How does a small protein hold on to a surface with few charges to pair with? The site here, on serine O-acetyltransferase from Bacteroidaceae, is largely helical and rich in leucine, isoleucine and aromatic side chains. Our starting point is a helical minibinder of 64 residues.

Target: MISGMYPPHIWIHILLYMASKNKKTIKEDIIQWAYHMKIKKVSFLHQLSYLLVFEKPFRNLFYKRIGSIGKLINFFVPGEKTLYLTPHEIGGGFFIRHGYATFVNSNKIGNNCTIHQCTTIGDSGKGIPSIGNNVVIGTGAIIIGPITIGDNVTIAAGALVVDNIPSNSVVYGNKATTIKKIKINEDTLG

Starting binder: SEETREAARHVLNMLIDMAENGVGSDRAILAMVALLKTVKKAIKNLDPEIKREADELIEKLLSR

Predicted starting complex, target first:
Amino acid sequence: MISGMYPPHIWIHILLYMASKNKKTIKEDIIQWAYHMKIKKVSFLHQLSYLLVFEKPFRNLFYKRIGSIGKLINFFVPGEKTLYLTPHEIGGGFFIRHGYATFVNSNKIGNNCTIHQCTTIGDSGKGIPSIGNNVVIGTGAIIIGPITIGDNVTIAAGALVVDNIPSNSVVYGNKATTIKKIKINEDTLG
Amino acid sequence: SEETREAARHVLNMLIDMAENGVGSDRAILAMVALLKTVKKAIKNLDPEIKREADELIEKLLSR
Repeated sequence: MISGMYPPHIWIHILLYMASKNKKTIKEDIIQWAYHMKIKKVSFLHQLSYLLVFEKPFRNLFYKRIGSIGKLINFFVPGEKTLYLTPHEIGGGFFIRHGYATFVNSNKIGNNCTIHQCTTIGDSGKGIPSIGNNVVIGTGAIIIGPITIGDNVTIAAGALVVDNIPSNSVVYGNKATTIKKIKINEDTLG
Repeated sequence: SEETREAARHVLNMLIDMAENGVGSDRAILAMVALLKTVKKAIKNLDPEIKREADELIEKLLSR
């Protein structure tokens, strides 16, 4: 099957998958991750093993799915250490691209959402957000406060979101503007 | 399922080997016991020999 292709400890992860009450949700995750990582024409167990070995952010999600034993295993085989997933309710098919420096603190996240690196979802001091289905969150976006992000929303890179966003929306912030070239002379470099 | 039985056998053999080498912090022993309990719990029709081996190993680890 997968013997000899992956580190031997992977059998621990496979067993924890088989023992999980959340196998359906984990399968939904693997479908989305396999699509995005272009892992085709291989068995499900191969896809699971590949993601667990090579995609640290997938480890974070997997450990979140399998319950308290995931925290214990994370001590020995850590996920991405700068990725924090706090919601108790995360829908299936959650894809975390790169995952660095990312904080996810929401009431819920719906199905088939994507989040990029360097994002913050969190408390404004007045509450935390709720995220609907099929939401794509671009790199560097900040989503804070007791707001609702509807279904089928795309939040562009760097957007600051502090208000409710209706379903079927695209949200963006101000883009960089080129004003003038810097005049360089003998007295300044830079 | 056959896949679950294969995974359980691999994990059990790995844990037996680790215990025989005498390696383990308190946290490692906790993890090993938690994994063995997962083996027992996850598979209602688990091979009786696998159950026996898991039970014996748990007892051995807890007596350390």

Every structure and binding effect that follows is computed, not measured. Each variant places mutations in the reference, the best binder so far.

## Variant 1

Q: What happens when we mutate alanine 31 to leucine and alanine 42 to leucine, both in the binder's second helix?

A: The pair is predicted to strengthen binding, and this variant becomes the reference. Leu31 keeps alanine's target partners, Leu72 and Phe76. Leu42 extends from target Ala19 to Leu15 and Met18 as well, although binder Leu35 loses target Ile73. The larger side chains probably bury more oily surface, but we cannot divide the credit.

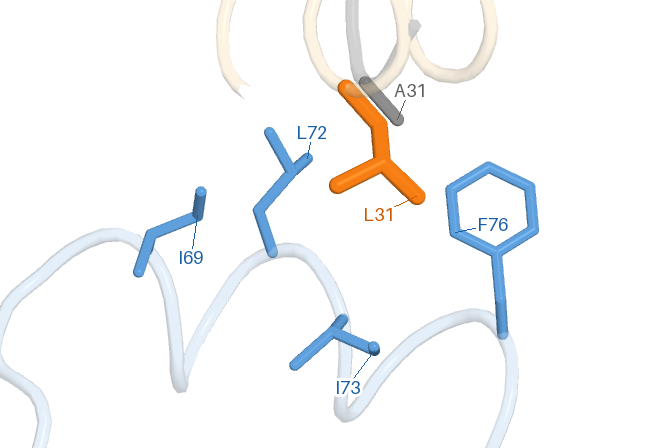
Alanine 31 to leucine beside target Leu72 and Phe76, with the old side chain gray, the new one orange and target residues blue. Only one of the repeated predictions is pictured each time, with dashes for its possible hydrogen bonds; the text follows the consensus of the predictions, so the two can differ.

## Variant 2

Q: Now try alanine 8 to leucine, in the first helix, with leucine 31 to arginine. What do you expect?

A: Predicted binding weakens sharply, so we keep the reference. Ala8 only grazes target Leu15, while Leu31 rests against target Leu72 and Phe76. The variant has no reliable placement, but a charge would plausibly be costly among those nonpolar groups.

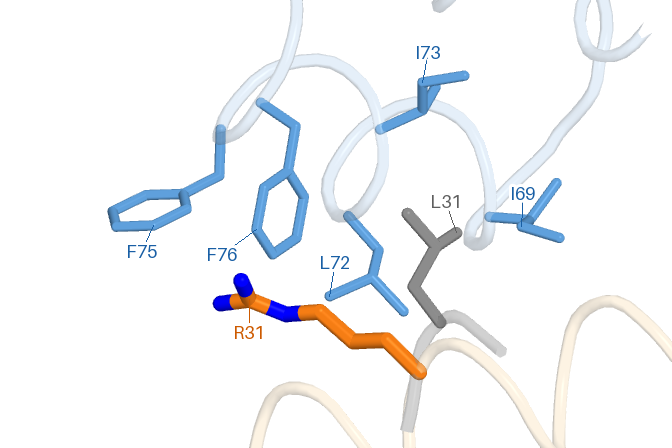
Leucine 31 to arginine, overlaid on the earlier pose, near target Leu72 and Phe76.

## Variant 3

Q: How about valine 11 to proline with leucine 35 to histidine?

A: These are predicted to weaken binding greatly, and neither is kept. In the reference, Val11 meets target Trp11, Ile12 and Leu15, and Leu35 meets target Ile12 and Leu16. With no trustworthy new pose, we can only infer causes: proline disrupts helical hydrogen bonding, and histidine brings polar nitrogens to an oily patch.

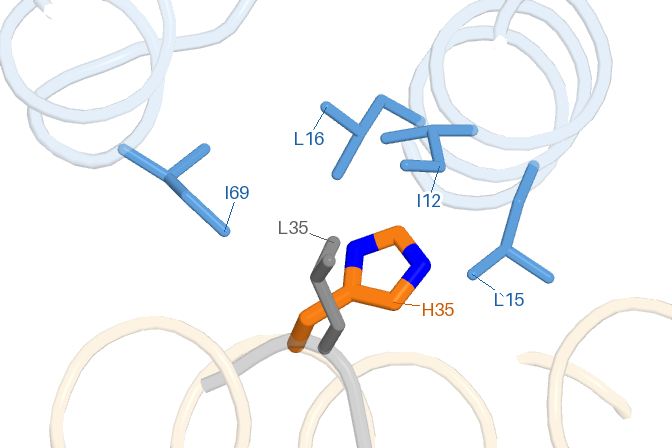
Leucine 35 to histidine, overlaid on the earlier pose, near target Ile12 and Leu16.

## Variant 4

Q: What do histidine 10 to phenylalanine and leucine 31 to phenylalanine do?

A: They are predicted to weaken binding severely, and the reference stands. Binder His10 lies against target Trp11, and Leu31 against target Leu72 and Phe76. Two more rings sound compatible with those partners, yet the docking becomes uncertain. A rigid ring may fit poorly at either position.

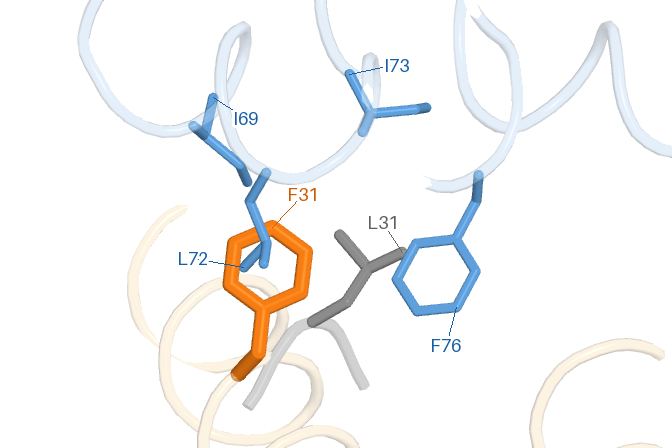
Leucine 31 to phenylalanine, overlaid on the earlier pose, near target Leu72 and Phe76.

## Variant 5

Q: Suppose we mutate glutamate 6 to tryptophan and leucine 42 to arginine?

A: A large weakening of binding is predicted, and both are dropped. Glu6 touches target Trp11 in the reference, and Leu42 covers target Leu15, Met18 and Ala19. No dependable pose emerges. Arginine may be too polar for leucine's place, though tryptophan's bulk could also be responsible.

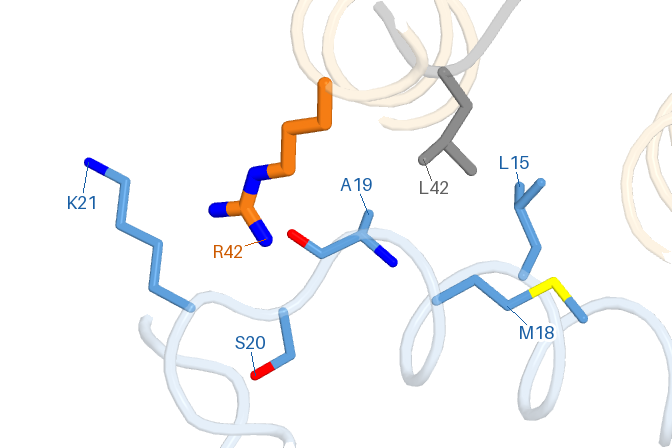
Leucine 42 to arginine, overlaid on the earlier pose, near target Leu15, Met18 and Ala19.

## Variant 6

Q: Where do histidine 10 to methionine, methionine 14 to glutamine and arginine 27 to alanine take us?

A: To far weaker predicted binding, so the reference remains. There, His10 contacts target Trp11; Met14 contacts target Pro8, His9 and Ile12; and Arg27 contacts target Leu72, Phe75 and Phe76. The variant's placement is doubtful. Glutamine adds polarity and alanine removes reach, and either could loosen the packing.

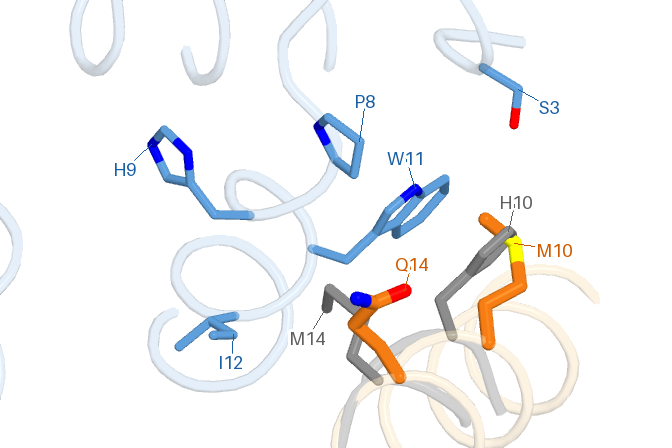
Methionine 14 to glutamine and histidine 10 to methionine, overlaid on the earlier pose, near target Pro8, Trp11 and Ile12.

## Variant 7

Q: What follows from arginine 27 to asparagine and leucine 42 to lysine?

A: The combination is predicted to weaken binding substantially and is set aside. Of arginine's three target partners, Asn27 keeps only Phe76. Lys42 keeps target Ala19 but loses Leu15 and Met18, and binder Val39 also leaves target Leu15. Both ends of the second helix cover less nonpolar surface, a likely explanation.

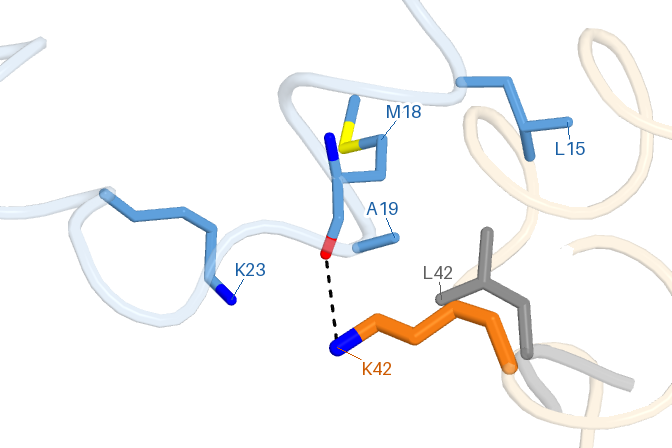
Leucine 42 to lysine beside target Leu15, Met18 and Ala19.

## Variant 8

Q: Consider alanine 8 to valine, methionine 14 to valine and alanine 34 to methionine. Which way does binding move?

A: It is predicted to weaken greatly, and nothing carries forward. The reference has Ala8 brushing target Leu15, Met14 reaching target Pro8, His9 and Ile12, and Ala34 against target Ile69. The new arrangement is uncertain. Valine may be too short at 14, or the larger residues may crowd positions 8 and 34.

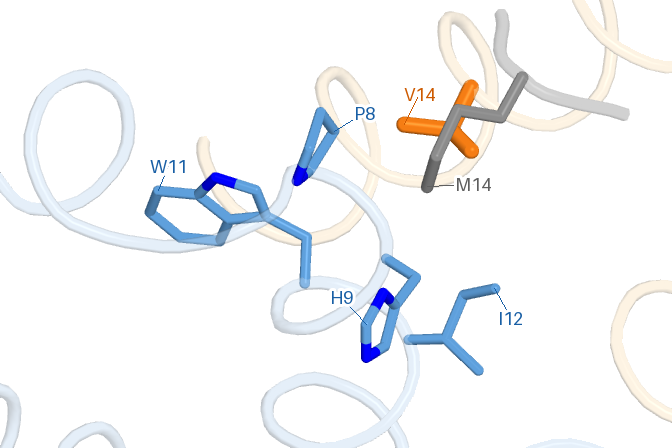
Methionine 14 to valine near target Pro8, His9 and Ile12.

## Variant 9

Q: And glutamate 6 to glutamine, leucine 31 to threonine and leucine 35 to isoleucine?

A: Much weaker binding is predicted, leaving the reference in place. Gln6 loses steady contact with target Trp11, and Thr31 holds target Phe76 but not Leu72. Ile35 keeps target Ile12 and trades Leu16 for Ile73. Threonine and isoleucine both branch next to the backbone, which may spoil leucine's fit.

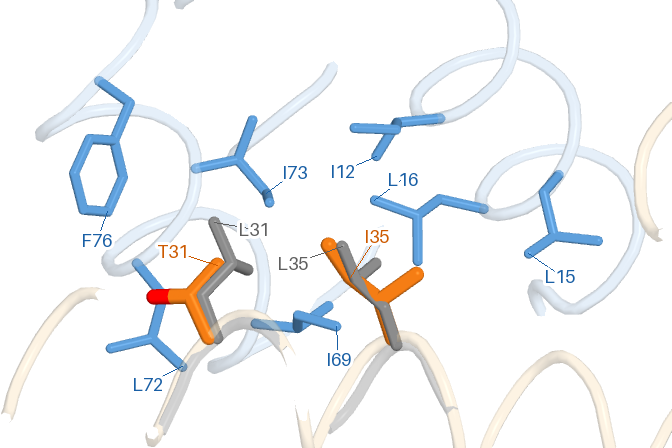
Leucine 35 to isoleucine and leucine 31 to threonine near target Ile12, Leu16, Leu72, Ile73 and Phe76.

## Variant 10

Q: What of threonine 4 to glutamate, glutamate 6 to methionine and histidine 10 to arginine, all in the first helix?

A: Together they are predicted to strengthen binding, giving us a new reference. Glu4 still touches target Met18, and Met6 and Arg10 still lie against target Trp11. Arg10 adds a hydrogen bond to target Ser3, while binder Leu42 loses target Leu15. That bond could help, as could a nonpolar methionine beside the tryptophan ring, but neither is tested alone.

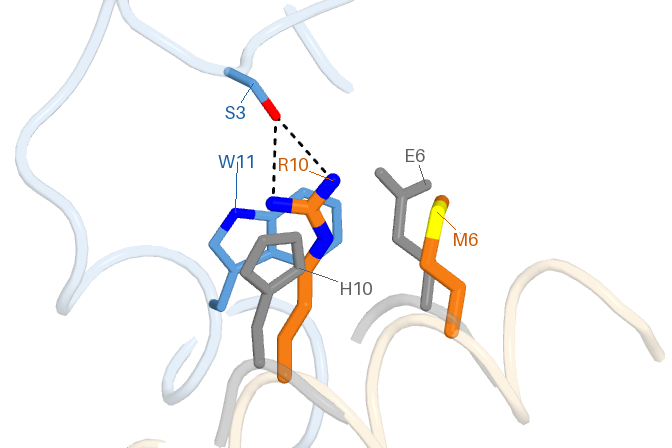
Histidine 10 to arginine and glutamate 6 to methionine beside target Ser3 and Trp11.

## Variant 11

Q: How do arginine 27 to isoleucine and alanine 28 to methionine fare?

A: They are predicted to weaken binding heavily and are not retained. Ile27 keeps target Phe75 and Phe76 and gains Leu72, while Met28 touches target Phe76 as alanine does. These contacts do not explain the loss.

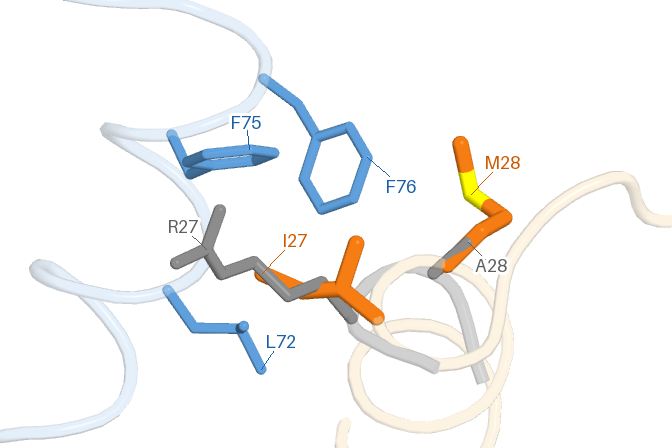
Arginine 27 to isoleucine and alanine 28 to methionine beside target Leu72, Phe75 and Phe76.

## Variant 12

Q: Take alanine 8 to leucine, alanine 34 to methionine and leucine 42 to isoleucine. What results?

A: Predicted binding weakens steeply, and the reference holds. Its Ala8 skims target Leu15, Ala34 meets target Ile69, and Leu42 meets target Met18 and Ala19. The variant cannot be placed with confidence. As in variant 8, both alanines grow, so crowding is a suspect, though isoleucine's shape may also matter.

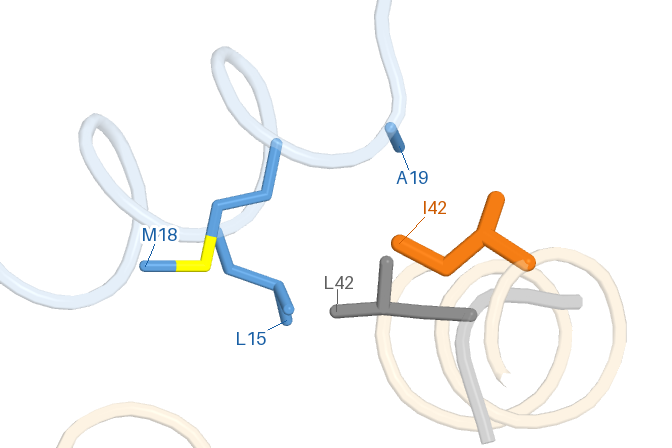
Leucine 42 to isoleucine near target Leu15, Met18 and Ala19.

## Variant 13

Q: What if we mutate alanine 8 to glycine and leucine 31 to glutamate?

A: This is predicted to weaken binding drastically, and we discard it. Ala8 has little contact with target Leu15, but Leu31 in this reference sits among target Leu72, Ile73 and Phe76. No convincing pose remains. A carboxylate there would probably shed water without finding a partner, and glycine may destabilize the first helix.

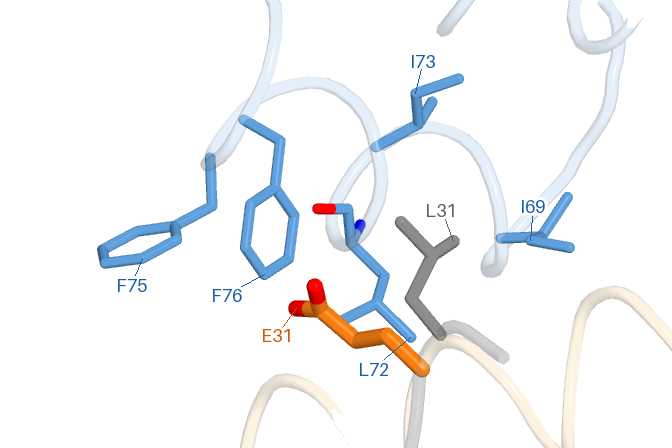
Leucine 31 to glutamate, overlaid on the earlier pose, near target Leu72, Ile73 and Phe76.

## Variant 14

Q: What comes of alanine 7 to valine, in the first helix, with leucine 62 to lysine, in the third?

A: Binding is predicted to strengthen, and both mutations enter the reference. Val7 keeps target Trp11 and Met18 and adds Ile14 and Leu15. Position 62 has no lasting target contact before or after. Meanwhile, binder Glu4 leaves target Met18, Met14 leaves target His9, and Arg10 loses its bond to target Ser3. Valine's wider packing may outweigh these losses, although lysine could contribute indirectly.

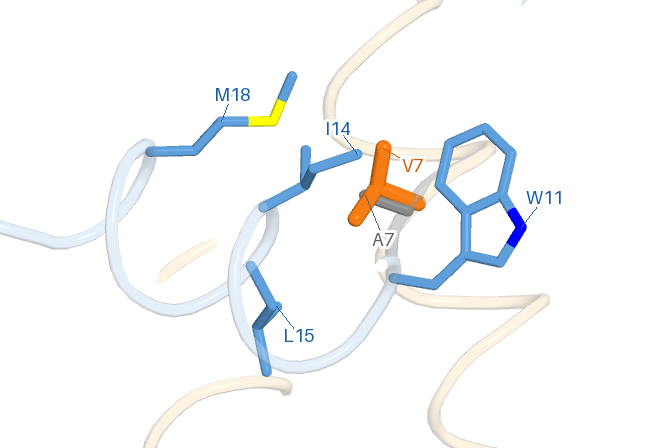
Alanine 7 to valine among target Trp11, Ile14, Leu15 and Met18.

## Variant 15

Q: How does the binder respond to glutamate 3 to arginine and arginine 10 to tyrosine?

A: With a large predicted weakening of binding, so the reference is unchanged. Arg3 rests on target Met18, which glutamate only grazes, and Tyr10 keeps target Trp11. However, binder Met14 loses target Ile12. A ring at 10 may shift the helix, but the reversed charge at 3 could matter too.

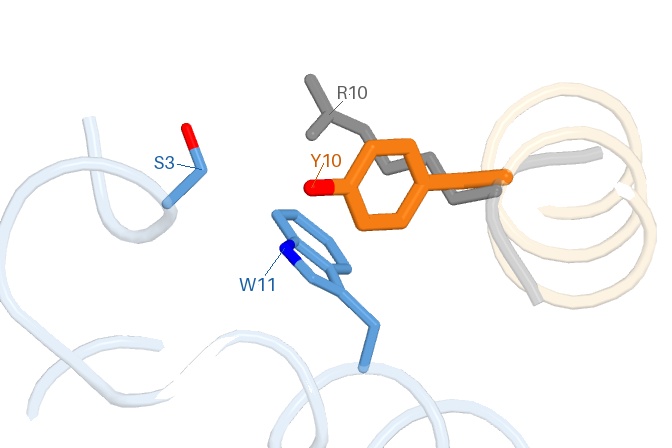
Arginine 10 to tyrosine near target Ser3 and Trp11.

## Variant 16

Q: What would you expect from arginine 27 to valine and leucine 31 to methionine?

A: The pair is predicted to weaken binding greatly and is not adopted. Val27 retains target Phe75 and Phe76, and Met31 retains target Leu72, Ile73 and Phe76. Binder Met14 regains target His9, while Ala34 loses target Ile69. Such modest contact changes hardly account for the result.

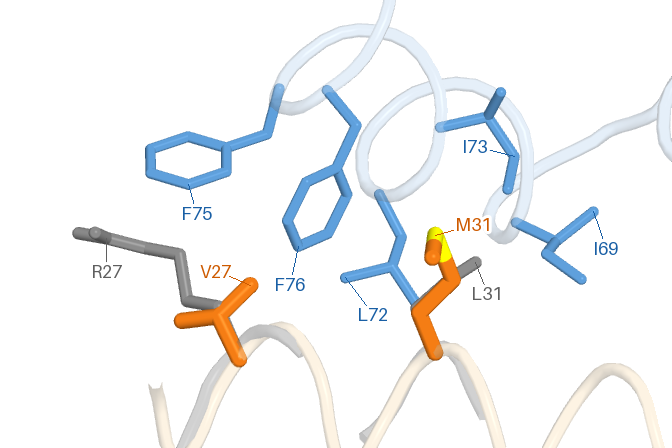
Leucine 31 to methionine and arginine 27 to valine beside target Leu72, Ile73, Phe75 and Phe76.

## What this target asks of a binder

The best design is variant 14, which carries Glu4, Met6, Val7, Arg10, Leu31, Leu42 and Lys62. It has a confidently modelled interface and is predicted to bind far more strongly than the starting binder.

Final binder: SEEERMVARRVLNMLIDMAENGVGSDRAILLMVALLKTVKKLIKNLDPEIKREADELIEKLKSR

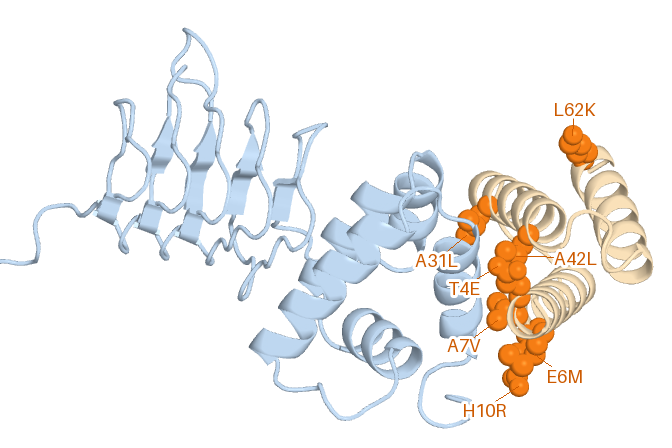
The final complex, with the target pale blue, the binder pale orange and side chains that differ from the start as orange spheres.

The predictions favor fitted nonpolar packing from two helices. On the binder's first helix, Met6, Val7, Arg10 and Val11 surround target Trp11, the valines also reach target Leu15, and Met14 covers target Ile12. On the second, they favor leucine at 31 against target Leu72, Ile73 and Phe76, at 35 against target Ile12 and Leu16, and at 42 against target Leu15, Met18 and Ala19. Binder Thr38 and Val39 add contact with target Leu15. Arginine is favored at 10 and 27, perhaps because its long chain can lie on an aromatic ring while its charge stays in water.

The predictions argue against polar or charged replacements for those leucines, proline at 11, phenylalanine or tyrosine at 10, and shorter side chains at 14 or 27. They also favor keeping alanine at 8, 28 and 34. Because every variant combines mutations, these preferences are inferences, and even a nonpolar replacement that keeps its contacts can accompany much weaker predicted binding.